# Pairing an antibody with a mixed helical surface on Parkin coregulated gene protein homolog

The site on Parkin coregulated gene protein homolog poses a problem of mixed chemistry. Its helices place acids and bases beside aromatic and aliphatic side chains. A partner must cover the nonpolar patches while compensating any charged groups that it strips of water.

Target sequence: MQVEIEKLDYHHYLPLFFDGLCETGHPYEFFARQGVHDMLEHGGTKIQPAIPQLIIPIKNALNTRNRQVICTTLKVLQHLVMSGDLVGEALVPYYRQILPILNIFKNMNINSGDGIDYSQQKRENIGDLIQETLEVFERYGGEDAFINIKYMVPTYESCMIC

Starting antibody Fv: VH: QVQLVQSGAEVKKPGASVKVSCKASGYSLLMYDIHWVRQAPGQGLEWMGYINPLSGKTKYHQNFKDRVTMTRDTSISTAYMELSRLRSDDTAVYYCARDRDFGWGYHAMDYWGQGTTVTVSS VL: DIVMSQSPSSLSASVGDRVTITCKSSQSLLDSDDGINLLAWYQQKPGKSPKLLIYWASYRASGVPDRFSGSGSGTDFTLTISSLQPEDFATYYCQQGYTPITFGQGTKLEIK

Folding the sequences together gives this model.
């Protein structure tokens, strides 16, 4: 990303980059995900106010039911909730729109016998990634996060006790 | 400002262990993998492995798999590398480095610690 | 492990010279899914940690002067310094980005 990212209008460009998460073809998929991460890294206090506009792009990406798009979107969501103060809490009201689809893939852990394949950069276990993402949501979502996650993804077990 | 600050130099005898710390600041440790790379005197760079600080999962180079342990303490934003059964050829500068890749597997290390000199001598 | 071979192993040059360092991998570094070459270049000065110059074969890292450029694809890669400056005298390493990560043996660039 060669643009001065701190000067971008986040209400306009952050949702636009998030719309790109549905891309599955070269080179747009790669640059869409990198562009989102660059904006989240540099956005500071501009990110939290933009969250309501990100929900539809996120929902569309998850509803593609494409494993690669979903994994990309989950990694972006981890970065999003860690990108600024109160961002994770601001996402909690939207869990009902974005989390239910994860139940399908959480139960479809193809690598369940030895589902930890950390050397295959593009074949990450989606069940493990969902669990990681929900743990990040709980960690950064405030006191109501766990109950709201559990309501949407009943199989979720908190690893915050570990 | 992203920064990785490592623990100080160590002098060890053969057979001992060393544990090097790497404290991250200016970003969330959880976001990026941490690699450990060493450099023996007058030699090139040798990758030892990495840790995913969110999950705690690790990948070690086969040459170190039975002697290295990489851990982290997320509450203090610190990664650790412990090397056991030290030999004289383990004398090196040990670096931690942040992977600019967000776990997609396109590894390149954008920020490095200052290095920790470990000397193994009898 | 993917073997990374750098050439030359050492080089003497004067300020203002154009310098080229090559790196060859034992197998392709082109990721066909994303069209990206998993090749990085680092600069290391004596007593200092490495500094990332180039990632994905041709992308300059933040803060790296534009006299540094990377090129190549597949197995053959080149780092070019278009007009050498006094601060560029260092050792340069290439790195392939697959796991297990490997580095070239280094190219020492010395003042002539």
């Amino acid at each position: 990303m060669q643009v001065e990212i701190e000067k971008l209008d986040y209400h306009h460009y952050l949702p636009l980059f998030f719309d790109g998460l549905c891309e599955t073809g070269h080179p747009y998929e790669f640059f869409a995900r990198q562009g989102v991460h660059d904006m989240l890294e540099h956005g500071g206090t501009k990110i939290q106010p933009a969250i309501p506009q990100l929900i539809i792009p996120i929902k569309n990406a998850l509803n593609t039911r494409n494993r690669q798009v979903i994994c990309t979107t989950l990694k972006v969501l981890q970065h999003l909730v860690m990108s600024g103060d109160l961002v994770g809490e601001a996402l909690v009201p939207y869990y009902r729109q974005i989390l239910p689809i994860l139940n399908i893939f959480k139960n479809m852990n193809i690598n369940s016998g030895d589902g930890i394949d950390y050397s295959q950069q593009k074949r990450e276990n989606i069940g493990d990634l969902i669990q990681e993402t929900l743990e990040v949501f709980e960690r950064y979502g405030g006191e109501d996060a766990f109950i709201n996650i559990k309501y949407m993804v009943p199989t979720y077990e908190s690893c915050m006790i570990c | 400002q992203v920064q990785l600050v490592q623990s100080g130099a160590e002098v060890k005898k053969p057979g001992a262990s060393v544990k090097v710390s790497c404290k991250a600041s200016g970003y969330s440790l959880l976001m990026y993998d941490i690699h450990w790379v060493r450099q023996a005197p007058g030699q090139g760079l040798e990758w030892m492995g990495y840790i995913n600080p969110l999950s705690g999962k690790t990948k070690y180079h086969q040459n170190f798999k039975d002697r290295v342990t990489m851990t982290r303490d997320t509450s203090i934003s610190t990664a650790y590398m412990e090397l056991s059964r030290l030999r004289s050829d383990d004398t090196a500068v040990y670096y931690c480095a942040r992977d600019r890749d967000f776990g997609w597997g396109y590894h390149a290390m954008d920020y490095w610690g200052q290095g920790t000199t470990v000397t193994v001598s009898s | 492990d993917i073997v990374m071979s750098q050439s030359p192993s050492s080089l003497s040059a004067s300020v203002g010279d154009r310098v080229t360092i090559t790196c060859k991998s034992s197998q392709s570094l082109l990721d066909s899914d994303d069209g990206i070459n998993l090749l990085a270049w680092y600069q290391q000065k004596p007593g200092k940690s490495p500094k990332l110059l180039i990632y994905w074969a041709s992308y300059r890292a933040s803060g790296v002067p534009d006299r540094f450029s990377g090129s190549g694809s597949g197995t053959d890669f080149t780092l070019t310094i278009s007009s050498l400056q006094p601060e560029d005298f260092a050792t340069y390493y290439c790195q392939q980005g697959y796991t297990p990560i490997t580095f070239g043996q280094g190219t020492k660039l010395e003042i002539k």

All structures and effects on binding described here are computed predictions, not laboratory measurements. The prefixes H: and L: mark the binder's heavy and light chains, and target residues have no prefix. Numbering runs sequentially along each chain rather than following an antibody convention.

## Step 1. H:K57→R + L:Y59→M

With H:K57→R + L:Y59→M installed, the antibody is predicted to be an inferior binder. In the starting design, H:K57 in CDR-H2 forms a salt bridge with D128, while L:Y59 in CDR-L2 grazes F31. Arginine keeps the charge but spreads it over a broader group. The variant has no reliable modelled placement, so the cause remains open, and the starting design stays.

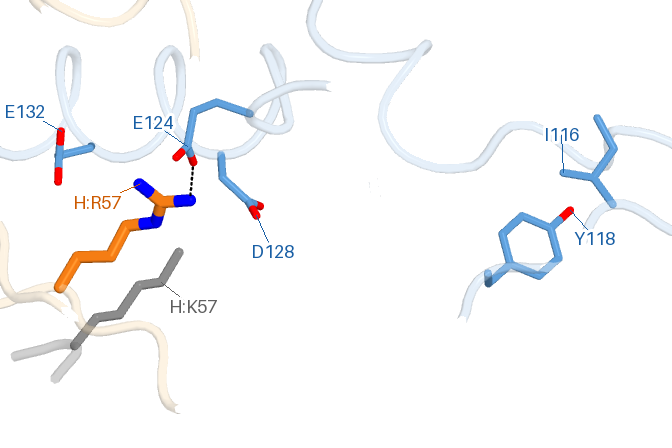
H:K57→R near D128 and E132, with the old side chain gray, the new one orange and target residues blue. Each close-up shows one of several predicted models, with close polar atoms joined by dashes; the text goes by what most predictions agree on, which may be fewer bonds.

## Step 2. H:L30→I + H:M31→F

If H:L30→I + H:M31→F goes ahead, the starting design is expected to remain the better binder. In CDR-H1, H:L30 rests against R139, and H:M31 against H79 and M82. A branch nearer the backbone, or a rigid ring in place of flexible methionine, may fit poorly, but the variant's position is too uncertain to tell. Neither replacement is kept.

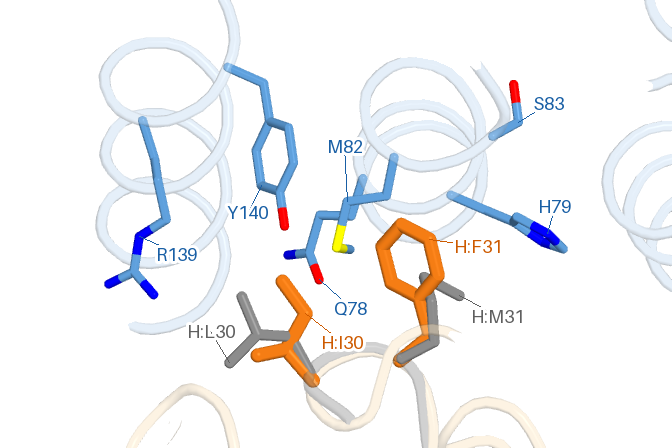
H:L30→I + H:M31→F laid onto the earlier pose, near H79, M82 and R139.

## Step 3. H:L29→F

Think of H:L29→F as a predicted upgrade to binding. Neither side chain makes lasting contact with the target, but the antibody shifts and neighbouring H:S28 gains a backbone hydrogen bond to E41. The larger ring plausibly acts indirectly, by changing how CDR-H1 sits. The replacement is carried forward.

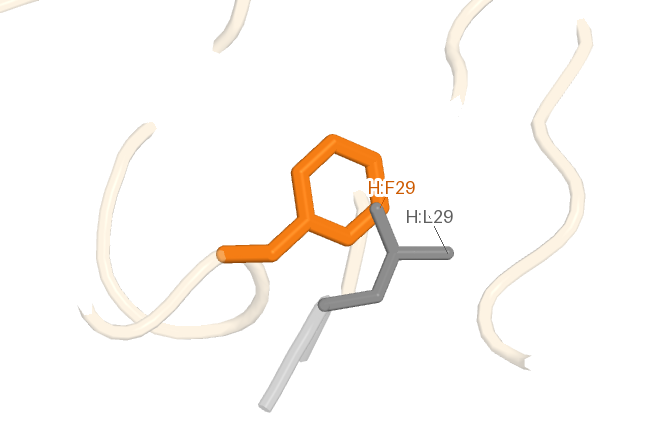
H:L29→F, with no target residue close enough to be drawn.

## Step 4. H:L54→Y + L:Y59→Q

Predicted binding by the H:L54→Y + L:Y59→Q variant trails far behind that of the best design so far. Beforehand, H:L54 in CDR-H2 lies against E132 and V136, and L:Y59 against H26. Tyrosine may be too bulky for the first patch, or glutamine a poor substitute for a ring at the second. No dependable pose emerges to decide between these readings, and both replacements are dropped.

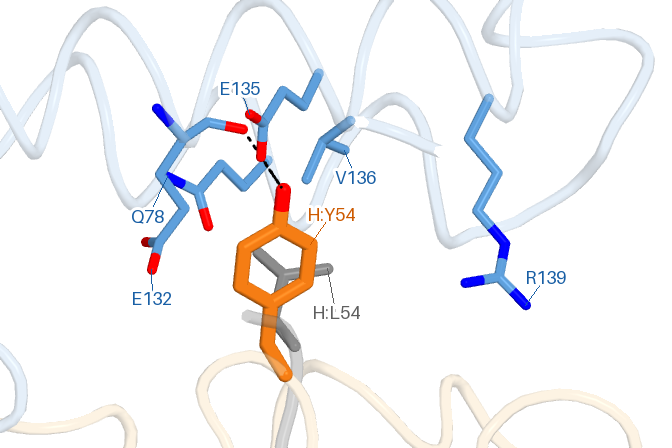
H:L54→Y near E132, E135, V136 and R139.

## Step 5. H:S28→P + L:Y98→F + L:T99→I

Once H:S28→P + L:Y98→F + L:T99→I is in the sequence, computed affinity is higher. H:S28 hydrogen-bonds to E41, whereas proline settles against M82. The pose adjusts: H:L30 moves from M82 to R139, H:Y32 hydrogen-bonds to E41, and H:F102 reaches Q78.

In CDR-L3, L:Y98 only brushes Q121, L:T99 has no steady partner, and neither successor holds a contact. Proline's nonpolar ring and restricted backbone offer a plausible explanation, although this step cannot apportion credit. All three replacements are kept.

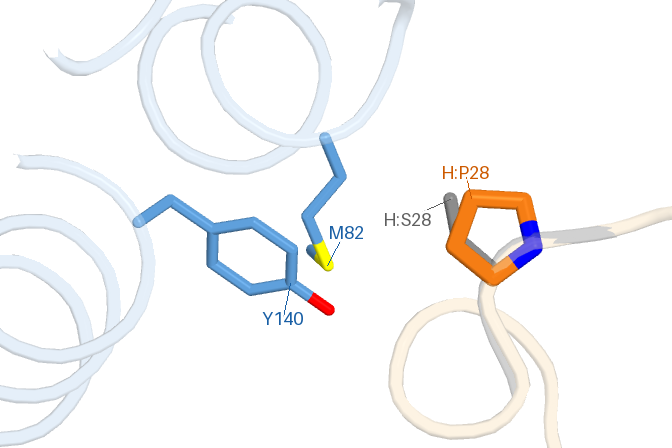
H:S28→P near M82 and Y140, with the old binder laid onto the new pose.

## Step 6. H:R100→Y + H:G105→F + L:W56→M

The predicted effect of H:R100→Y + H:G105→F + L:W56→M on affinity is detrimental. In CDR-H3, glancing contacts give way to packing by H:Y100 on F30 and by H:F105 on R67 and K122. However, L:M56 meets H26 instead of covering F30 and Q34, and the shifted antibody loses hydrogen bonds to E41 and K75. The added rings apparently fail to repay these losses, and the set is discarded.

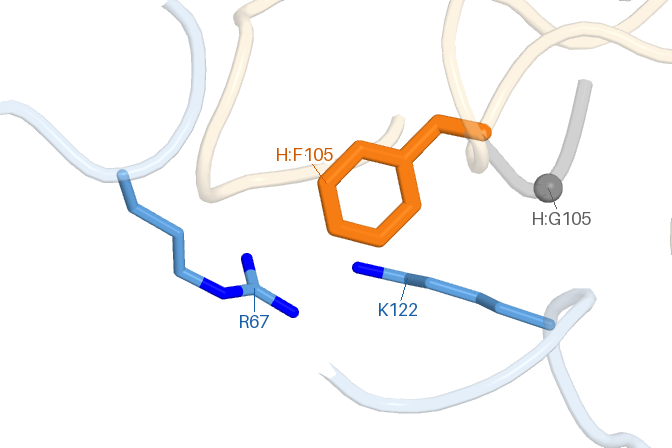
H:G105→F near R67 and K122, with the old binder laid onto the new pose.

## Step 7. L:D34→T

With L:D34→T installed, the antibody is modelled as a roughly equivalent binder. This CDR-L1 aspartate pairs with R33 and K122 but also lies near the like charge of E29. The threonine residue makes a backbone hydrogen bond to H26, and in the shifted pose H:R98 pairs with E41. Lost attractions may be offset by the new bonds and reduced repulsion. Aspartate stays.

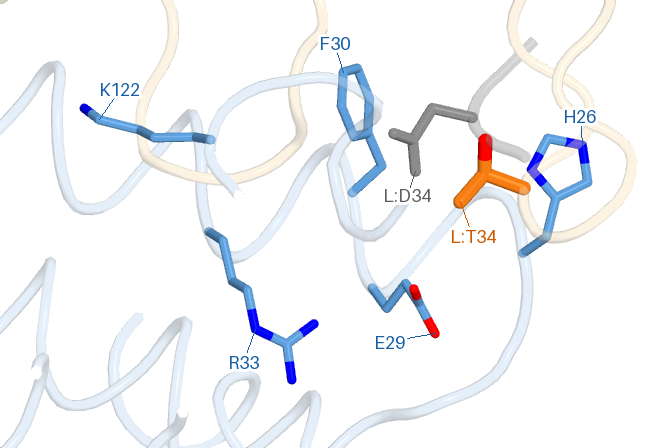
L:D34→T among H26, E29, R33 and K122.

## Step 8. H:P28→A

If H:P28→A goes ahead, the best design so far is predicted to remain the better binder. Alanine scarcely reaches M82, and the antibody shifts. This isolated replacement supports a role for proline itself, probably through fuller packing, backbone restraint or both. Proline is retained.

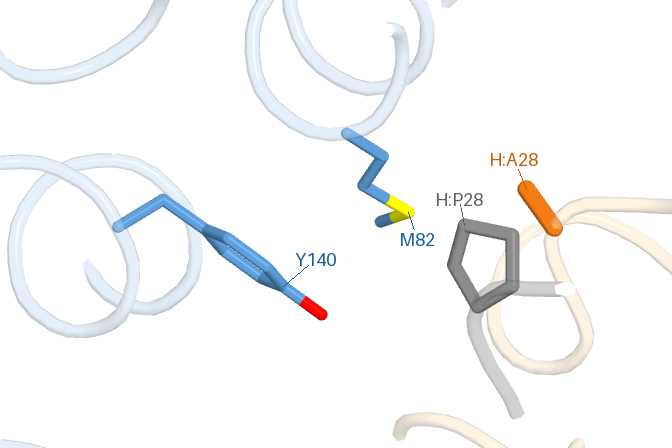
H:P28→A beside M82 and Y140.

## Step 9. H:P28→S + H:F29→L + H:M31→A

Think of H:P28→S + H:F29→L + H:M31→A as a large downgrade to predicted binding. Serine exchanges proline's contact with M82 for a hydrogen bond to Y140. H:A31 keeps M82 but loses H79, while H:L29, like the phenylalanine, has no steady target partner. Undoing two earlier replacements and shortening the methionine probably compromises both loop shape and packing. None is adopted.

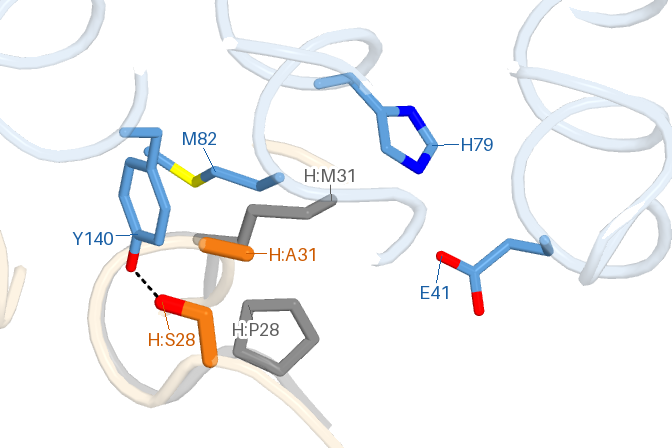
H:P28→S and H:M31→A near E41, H79, M82 and Y140.

## Step 10. H:Y32→F + L:D33→G + L:Y59→F

Computed binding by the H:Y32→F + L:D33→G + L:Y59→F variant resembles that of the best design so far. Removing the H:Y32 hydroxyl removes its hydrogen bond to E41, but H:R98 gains a salt bridge there, which may compensate. L:G33 preserves the backbone hydrogen bond to H26, and neither L:Y59 nor L:F59 steadily engages the target. The variant is not carried forward.

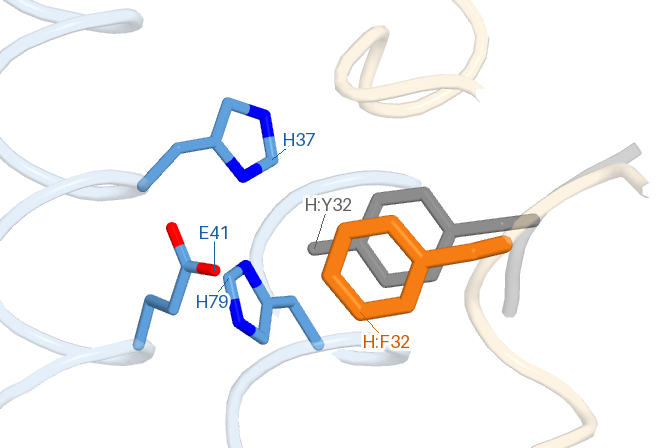
H:Y32→F near H37, E41 and H79.

## Step 11. H:L30→Y

Once H:L30→Y is in the sequence, affinity is expected to be lower. Tyrosine keeps leucine's packing against R139 and adds a hydrogen bond to it, while the light chain gains polar contacts with Q121 and K122. These contacts do not explain the decline. Leucine stays.

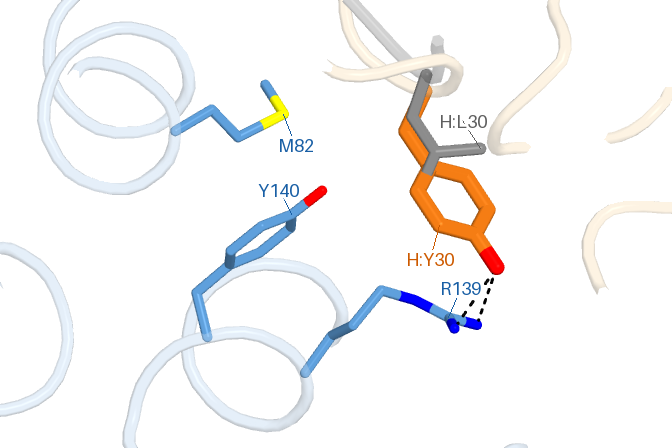
H:L30→Y beside M82, R139 and Y140.

## Step 12. L:I36→S

The modelled effect of L:I36→S on affinity is detrimental. This CDR-L1 isoleucine lies against F30, whereas serine finds no steady partner. The antibody shifts, gaining contacts with H26 but losing the salt bridge between L:D34 and K122. A small polar group presumably cannot replace hydrocarbon cover on the F30 ring, and isoleucine is kept.

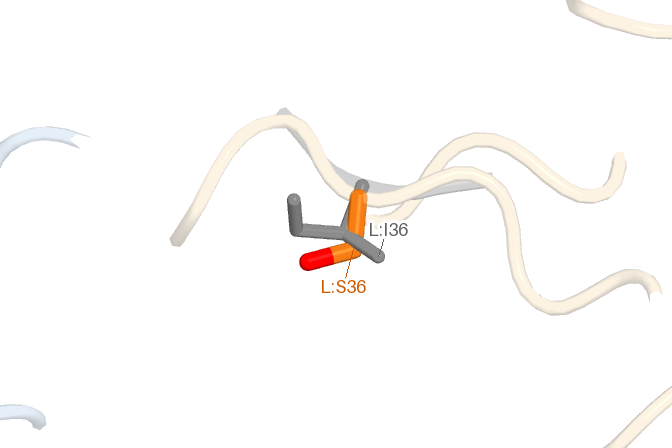
L:I36→S, with the old binder laid onto the new pose and no target residue near enough to be drawn.

## Step 13. H:W104→E + L:W56→T

With H:W104→E + L:W56→T installed, the antibody is predicted to be a far superior binder. In CDR-H3, H:W104 lies against R33, T72 and K75, a largely basic patch. Glutamate keeps the packing against R33 and adds a salt bridge to it. L:T56 retains the contact with F30 but gives up Q34, and H:M31 extends to K75 and Q78.

Charge complementarity is an attractive explanation, although reduced bulk at either position may also matter. Both replacements are carried forward.

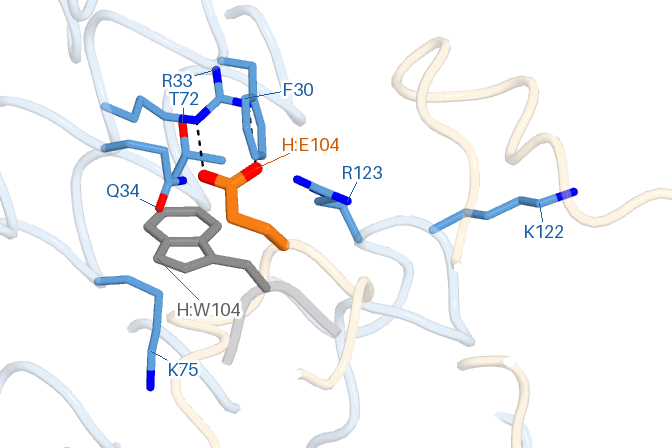
H:W104→E among R33, T72, K75 and K122.

## Step 14. L:I99→S

If L:I99→S goes ahead, the best design so far is roughly matched in predicted binding. Isoleucine has no lasting target contact and serine only skims Q121, which suggests a tolerant position at the rim. Isoleucine remains.

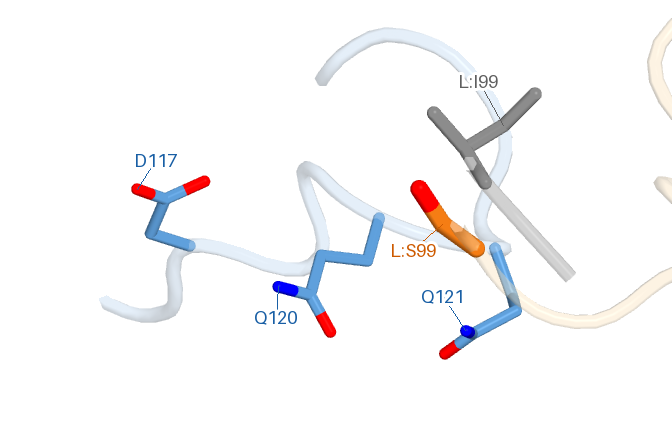
L:I99→S near D117, Q120 and Q121.

## Step 15. H:P28→S + H:E104→W

Think of H:P28→S + H:E104→W as a large predicted downgrade to binding. Serine leaves M82 for faint contacts with E41 and H79. Tryptophan still leans on R33 but cannot form the salt bridge, and the shifted antibody loses the packing of H:Y106 against Q34. The result fits the proposed roles of proline and glutamate without separating them, and both reversions are rejected.

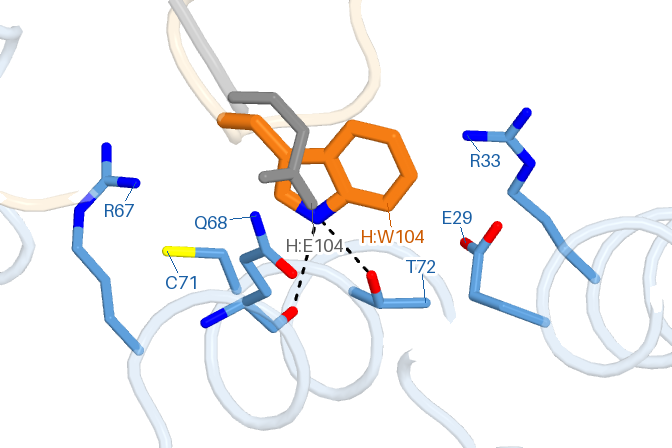
H:E104→W near R33, Q68 and T72, with the old binder laid onto the new pose.

## The resulting design

The best design overall comes from step 13 and is predicted to bind far better than the start. It carries H:S28→P + H:L29→F + H:W104→E + L:W56→T + L:Y98→F + L:T99→I.

Final sequence: VH: QVQLVQSGAEVKKPGASVKVSCKASGYPFLMYDIHWVRQAPGQGLEWMGYINPLSGKTKYHQNFKDRVTMTRDTSISTAYMELSRLRSDDTAVYYCARDRDFGEGYHAMDYWGQGTTVTVSS VL: DIVMSQSPSSLSASVGDRVTITCKSSQSLLDSDDGINLLAWYQQKPGKSPKLLIYTASYRASGVPDRFSGSGSGTDFTLTISSLQPEDFATYYCQQGFIPITFGQGTKLEIK

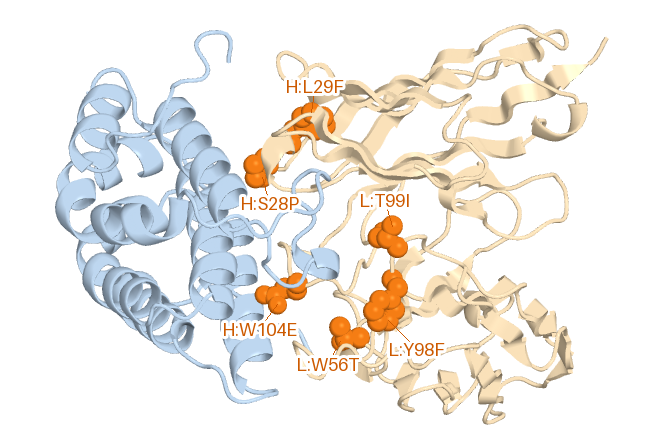
The final complex, with the target pale blue, the binder pale orange and side chains that differ from the start as orange spheres.

## What this target wants

The predictions favor nonpolar packing around H79 and M82, supplied by H:P28, H:L30 and flexible H:M31, with aromatic H:F29 apparently helping indirectly. They also favor hydrophobic cover for F30 from L:I36. Further packing comes from H:L54 against E132 and V136, and from the unvaried rings of H:F102 against H37 and H79 and H:Y106 against F30 and Q34.

Around these patches, the favored design pairs opposite charges: H:E104 with R33, H:R98 with E41, and H:R100 with D38. The benefit of introducing H:E104 appears together with a small threonine at L:56, so the two are best kept as a pair.

The predictions argue against alanine at H:28, tyrosine at H:30 and serine at L:36. Aromatic replacements at H:31, H:54, H:100 and H:105 also fare poorly, although only combinations test them. L:34 and L:99 appear more forgiving. An added hydrogen bond or ring contact does not by itself ensure stronger predicted binding.